# Reading the interface between a minibinder and L-ectoine synthase

The target is L-ectoine synthase from Pseudomonadota: MIVRQKADAEKTAVDEDKFVSKRYTLRKDGMGHSVHETYIKPGQSLHMWYKNHKETVICTEGRGKIEDLTEGGSWDLEPGVLYALDKHQKHILSSEEGMTVLCVFTPSLVGPEDHDEEGSYPLYEDDGTVVKH

The starting minibinder has 78 residues: NAIREVRGFVERELAALEREGGLSDSSRRRLQSLIAFLEDVEDVEDAAMQRLDVSATNRVVQRVRRRVAERRRRLAQQ

In silico complex, binder last:
């Protein structure tokens, strides 16, 4: 059984200019996915395209907006609204006042990853090499 | 242990970048977070996970190095 408290996730949080990501589960945990709590900082817009992962997101606090740049559409986010990037859609996630979301990545992140210039996370082979396109 | 070795490497890189200049606040925070992550996982005994942590860490450090080089180039052109 794996149990982690907020303090554990805060210790190793990824704090970026636009967001803070607290990593609750990662690849080392063997769940096949990773669970992150992400705070989108006020006034920020994240342009992302997860080519190597599918992401499910649910808003837990605050308000924001999700835009689908691949298939079109735009939705307001508030606590309880969920979206899932089931087709690796390019998207914009934004919030004027700040927003907390719970994120699930499949397959899981290793831990240290940053978004690349296209807004994607790399995918690693078991030997540590990066899967290339 | 490879995790302790790569943490030492990241610490030395952060110190060098601070001396060289051009390190943004966001890049500083990123390297500091990476050091904290490596401290958290340094007791991992799984060699495959160690390789993954080291590989991902090295990519982050290289990305920061590229950002610093780009910023220095832009400042030199002003």

The site consists largely of target loops and is rich in acidic residues. Binder helix 2 runs along the target's Lys11 to Asp17 stretch, helix 3 meets the target loop around Tyr124, and both reach target Pro112. All structures and outcomes here are computed rather than measured, so each statement about binding is a prediction from a modelled interface.

Each variant is made from the best design so far, called the parent. Target residues are identified as such, and all others belong to the binder.

## Along helices 2 and 3

For Ser26→Arg with Arg59→Asp, predicted binding is much lower. In the parent, Ser26 hydrogen-bonds to target Asp17, and Arg59 lies against target Tyr124 and Val130. The variant cannot be placed reliably, so its contacts are unknown. Aspartate may lack the reach of arginine and be repelled by the acidic surface, but either substitution could be responsible.

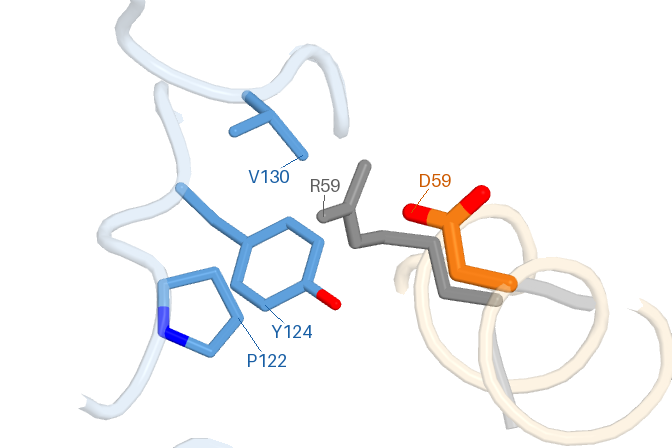
Arg59→Asp laid onto the parent's pose, with the old side chain gray, the new one orange, and target Pro122, Tyr124 and Val130 blue. Here and below, any dashes link polar atoms that lie close in one sampled model; the text counts only contacts that most of the models share.

According to the model, Arg29→Tyr with Ser55→Leu sharply decreases binding. Arg29 forms salt bridges with target Asp15 and Asp17, while Ser55 sits against target Tyr124 and hydrogen-bonds to the backbone of target Gly128. No dependable arrangement emerges for the variant. Tyrosine lacks the charge and leucine lacks the hydroxyl, so both helices plausibly lose a polar attachment.

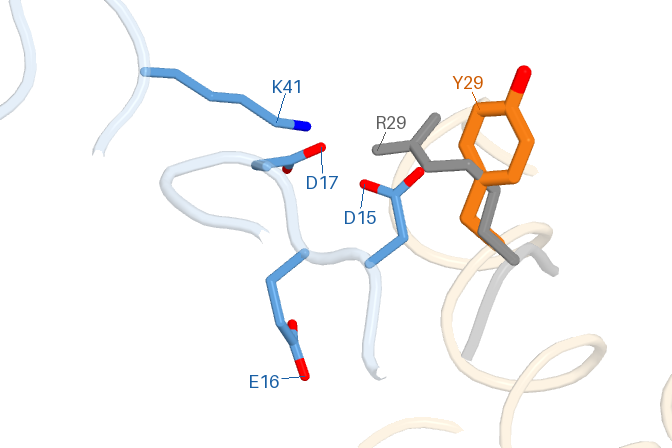
Arg29→Tyr laid onto the parent's pose, near target Asp15, Glu16, Asp17 and Lys41.

Glu70→Ala, placed in the parent, shifts predicted binding favorably and is carried forward. Neither side chain keeps a steady contact with the target, so contacts do not explain the gain. Alanine may stabilize helix 3, or removing a negative charge may help near an acidic partner.

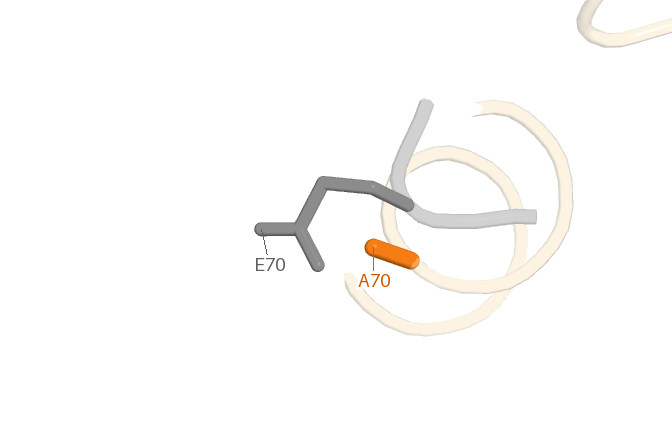
Glu70→Ala, with no target residue close enough to draw.

The computed outcome of Ser26→Thr with Asp40→Pro is a large loss. In this parent, Ser26 only grazes target Asp17 and Asp40 rests on target Thr12, while the variant's placement is uncertain. Proline is the natural suspect because it interrupts helical backbone hydrogen bonding, although the pair does not isolate it.

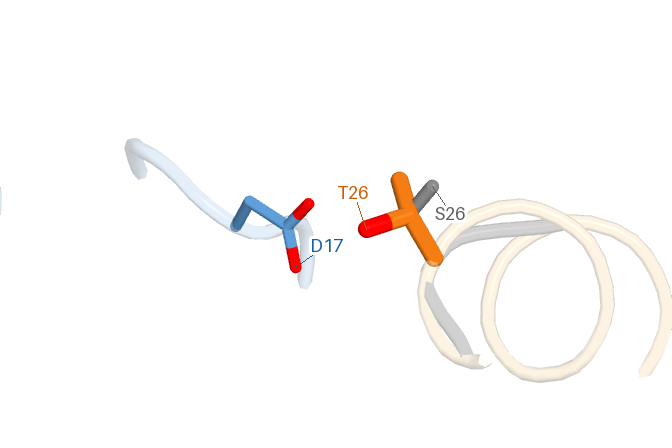
Ser26→Thr laid onto the parent's pose, beside target Asp17.

For Asp40→Asn with Asp53→Ile, predicted binding is higher, and both substitutions are kept. Position 40 shifts its packing from target Thr12 to Lys11. Asp53 lies against target Pro112, whereas Ile53 only brushes target Val110 and Pro112. Elsewhere, Ala56 gains contact with target Val110, and Arg51 loses target Asp127. The benefit may come from shedding negative charge, particularly beside a nonpolar patch, but neither change can take sole credit.

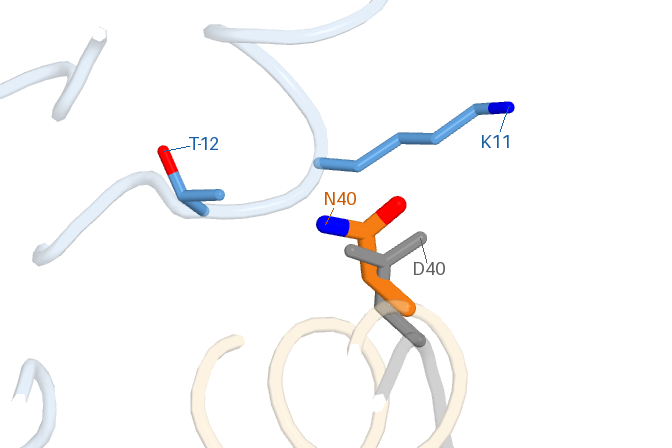
Asp40→Asn beside target Lys11 and Thr12.

In the model, Arg29→His with Asn40→Asp decreases binding. The salt bridge from Arg29 to target Asp17 gives way to histidine packing against target Asp15, and the nearby positive charge of target Lys41 no longer faces an arginine. Position 40 returns from target Lys11 to Thr12. Histidine is mostly neutral, so both changes make the binder more negative, which probably suits this site poorly.

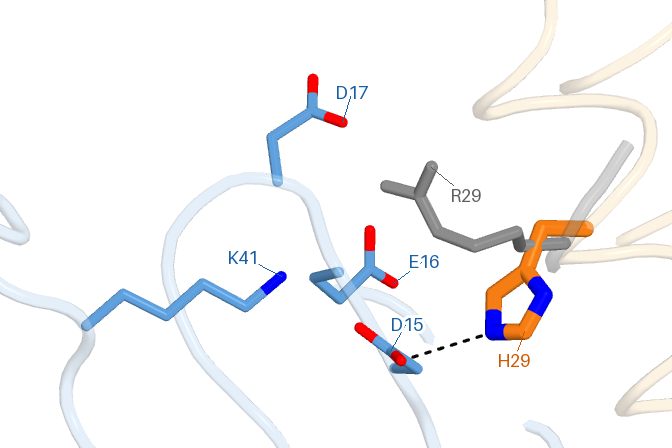
Arg29→His among target Asp15, Glu16, Asp17 and Lys41.

## The acidic stretches and their neighbors

Introducing Ser27→Leu and Ala48→Val shifts predicted binding favorably, and this variant becomes the parent. Position 27 has no lasting target contact before or after. Val48 packs against target Asp126, which alanine scarcely reaches. One turn along, Arg51 gains a hydrogen bond to the backbone of target Asp126 and packs against target Asp127 and Gly128, although Ala56 loses target Val110. Closer seating of helix 3 on this loop is a reasonable explanation, but Leu27 could also help by favoring a helix.

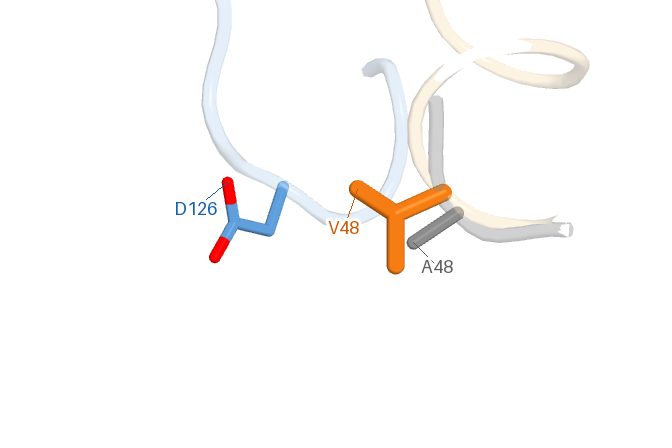
Ala48→Val beside target Asp126.

The predicted outcome of Thr57→Ser is essentially no change, so Thr57 stays. Both residues just skim target Pro112, suggesting that threonine's methyl group contributes little. Arg59 meanwhile trades target Pro122 for packing and a hydrogen bond with target Tyr124.

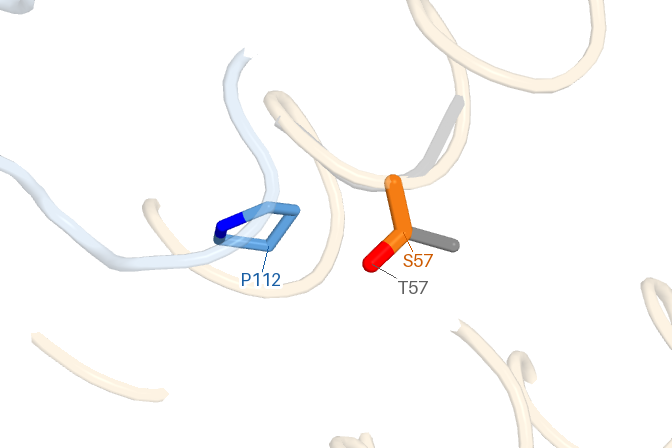
Thr57→Ser beside target Pro112.

For Ser26→Arg with Ser33→Val, expected binding is lower. Arg26 replaces serine's hydrogen bond to target Asp17 with salt bridges to target Glu16 and Asp17, while position 33 remains in only light contact around target Ala13. However, Arg30 loses its packing against target Val14, and Val60 loses target Asp114. The larger residues may disturb the fit enough to outweigh the new charge pairs.

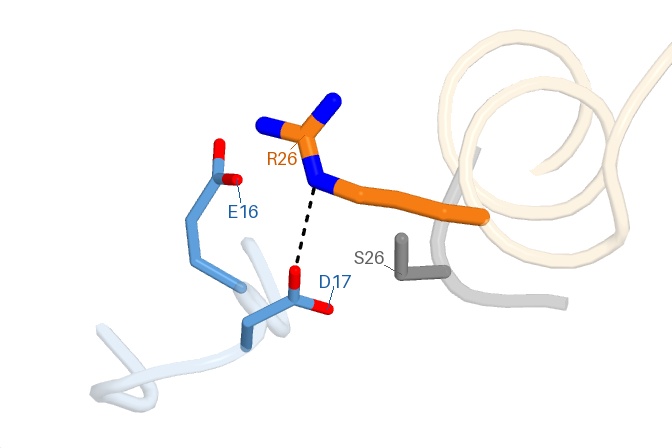
Ser26→Arg beside target Glu16 and Asp17.

According to the model, Arg29→Asn with Ser55→Tyr weakens binding. Asn29 hardly reaches target Asp15, where arginine makes a salt bridge. Tyr55 still touches target Gly128 but loses serine's hydrogen bond to that backbone and its packing against target Tyr124. Ser26 also loses its hydrogen bond, and Arg51 its loop packing. Although Arg59 gains target Tyr124, both helices appear less well attached.

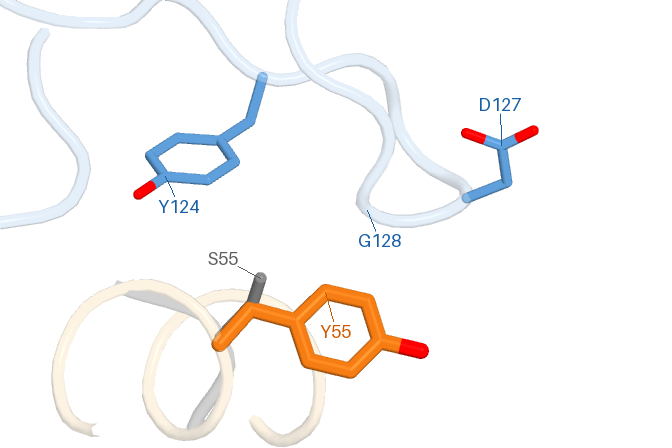
Ser55→Tyr near target Tyr124, Asp127 and Gly128.

Leu52→Arg and Val60→Ala, placed in the parent, shift predicted binding strongly for the worse. Leu52 sits among target Arg27, Val110 and Asp126, and Val60 covers target Pro112 and Asp114. The variant has no trustworthy docked structure. Arginine would bring positive charge next to target Arg27 and alanine would remove nonpolar surface, so either could undermine the packing.

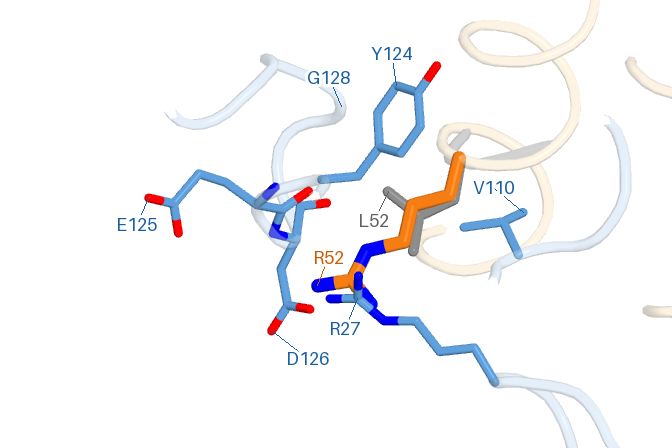
Leu52→Arg laid onto the parent's pose, near target Arg27, Val110, Tyr124 and Asp126.

The computed result of Arg29→Lys with Ser55→Thr is about level with the parent, and neither is kept. Lysine preserves the salt bridge to target Asp15 and remains close to target Lys41. Threonine keeps target Tyr124 but loses the hydrogen bond to target Gly128. Ser26 loses its hydrogen bond too, while Arg59 gains one to target Tyr124. Retaining positive charge at 29 and a small side chain at 55 may matter more than any particular hydrogen bond.

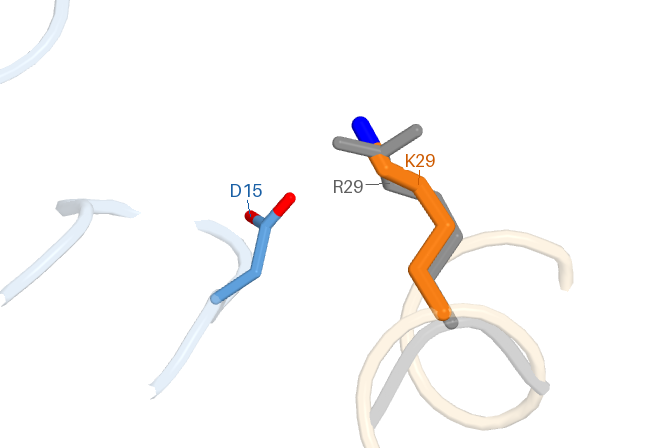
Arg29→Lys beside target Asp15.

## The surface from target Lys28 to Tyr124

For Asp46→Ser with Met49→Gln, predicted binding is steady, and the parent stays. Position 46 lies in a loop and has no persistent target contact in either form. Met49 lies along target Arg27 and Lys28, whereas Gln49 packs against target Lys28 and hydrogen-bonds to its backbone. Ala56 also picks up target Val110. The exchange looks roughly even.

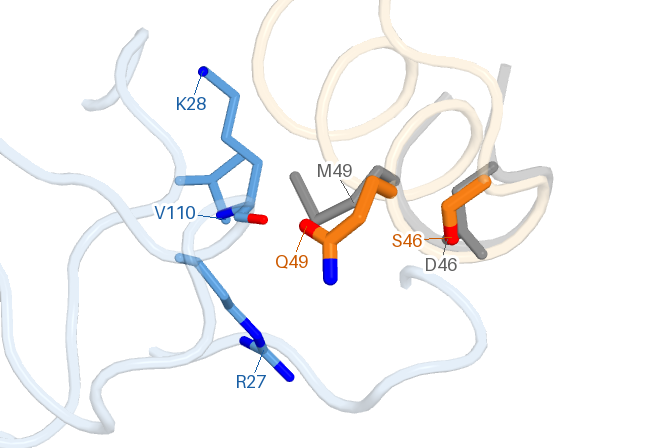
Met49→Gln and Asp46→Ser, with target Arg27, Lys28 and Val110.

In the model, Met49→Gln with Ala56→Gln greatly decreases binding. Here Gln49 keeps methionine's packing partners. Ala56 fits against target Pro112 and Tyr124, and glutamine extends to target Val110 and Glu113 as well. Its neighbors lose out, however: Arg51 leaves target Gly128, Leu52 leaves target Asp126, and Ser55 loses its hydrogen bond. The longer side chain at 56 probably wedges helix 3 away from the loop, despite touching more of the target itself.

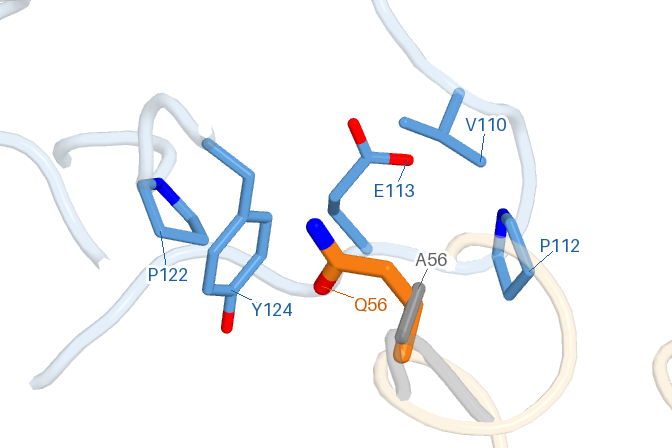
Ala56→Gln among target Val110, Pro112, Glu113, Pro122 and Tyr124.

Introducing Val41→Ala and Arg59→Leu leaves predicted binding about where it is, and neither is retained. Position 41 gives up a marginal contact with target Lys28. Arg59 packs against target Pro122 and Val130, while leucine only grazes target Pro122 and Tyr124, and Val60 loses target Pro112. Arginine therefore seems dispensable at 59, at least when its replacement is uncharged.

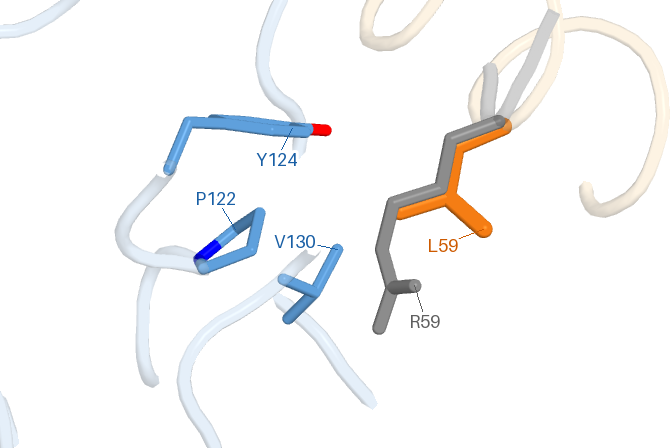
Arg59→Leu near target Pro122, Tyr124 and Val130.

The predicted outcome of Ala56→Trp alone is a large loss. Alanine nestles against target Pro112 and Tyr124, whereas the tryptophan variant finds no convincing fit. The simplest inference is that the indole ring has no room, which agrees with the glutamine result.

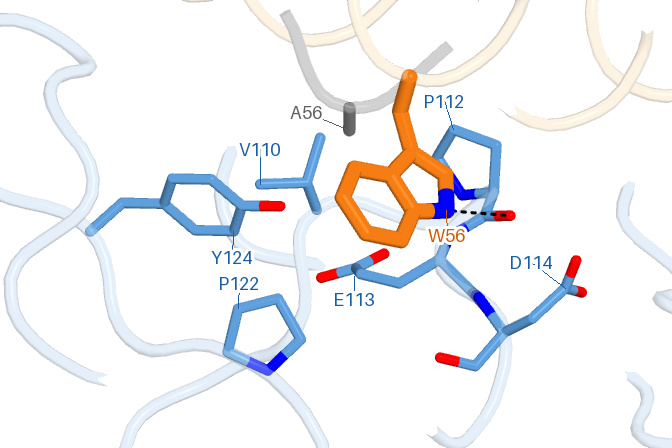
Ala56→Trp laid onto the parent's pose, with target residues including Val110, Pro112 and Tyr124.

For Met49→Gln alone, predicted binding is steady, so methionine stays. Glutamine again gives up target Arg27 and hydrogen-bonds to the backbone of target Lys28. Added contacts from Asn40, Leu52 and Ala56 bring no clear benefit. Because this substitution is neutral by itself, the large loss in its pairing with Ala56→Gln points to position 56.

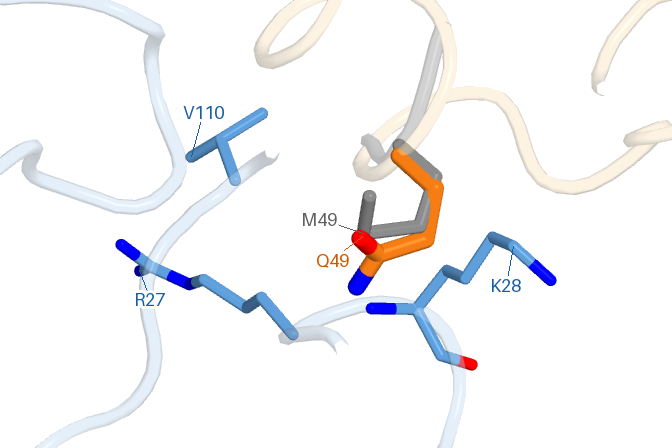
Met49→Gln near target Arg27, Lys28 and Val110.

## The whole interface

The best design carries Ser27→Leu, Asp40→Asn, Ala48→Val, Asp53→Ile and Glu70→Ala, and is predicted to bind far better than the start, with a confidently modelled interface.

Its sequence is: NAIREVRGFVERELAALEREGGLSDSLRRRLQSLIAFLENVEDVEDAVMQRLIVSATNRVVQRVRRRVAARRRRLAQQ

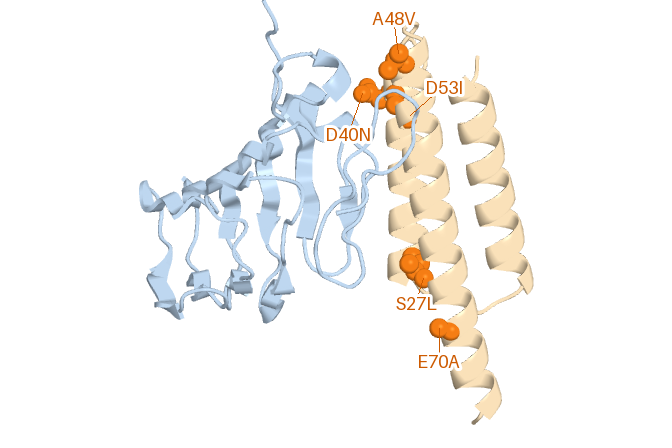
The final complex, with the target pale blue, the binder pale orange, and side chains that differ from the start as orange spheres.

The predictions favor a close, mostly nonpolar fit around target Val110, Pro112 and Tyr124, supplied by Leu34, Phe37, Leu52, Ala56 and Val60. The clearest preference is for a small residue at 56. Support for Leu52 and Val60 comes from a paired substitution, while Leu34 and Phe37 are never varied. Neither is Arg30, which forms a salt bridge with target Asp114.

Around that center, the predictions favor arginine or lysine at 29, serine at 26, serine or threonine at 55, and Val48 with Arg51 against the loop at target Asp126, although these preferences are inferred from paired changes. Positions 49, 57 and 59 allow some latitude. Removing acidic residues at 70, and at 40 and 53 together, improves predicted binding, but removing one at 46 shows no such benefit. The changes to avoid are bulk at 56 and, more tentatively, bulk at 55, loss of positive charge at 29, arginine at 26 or 52, aspartate at 59, and proline within helix 2.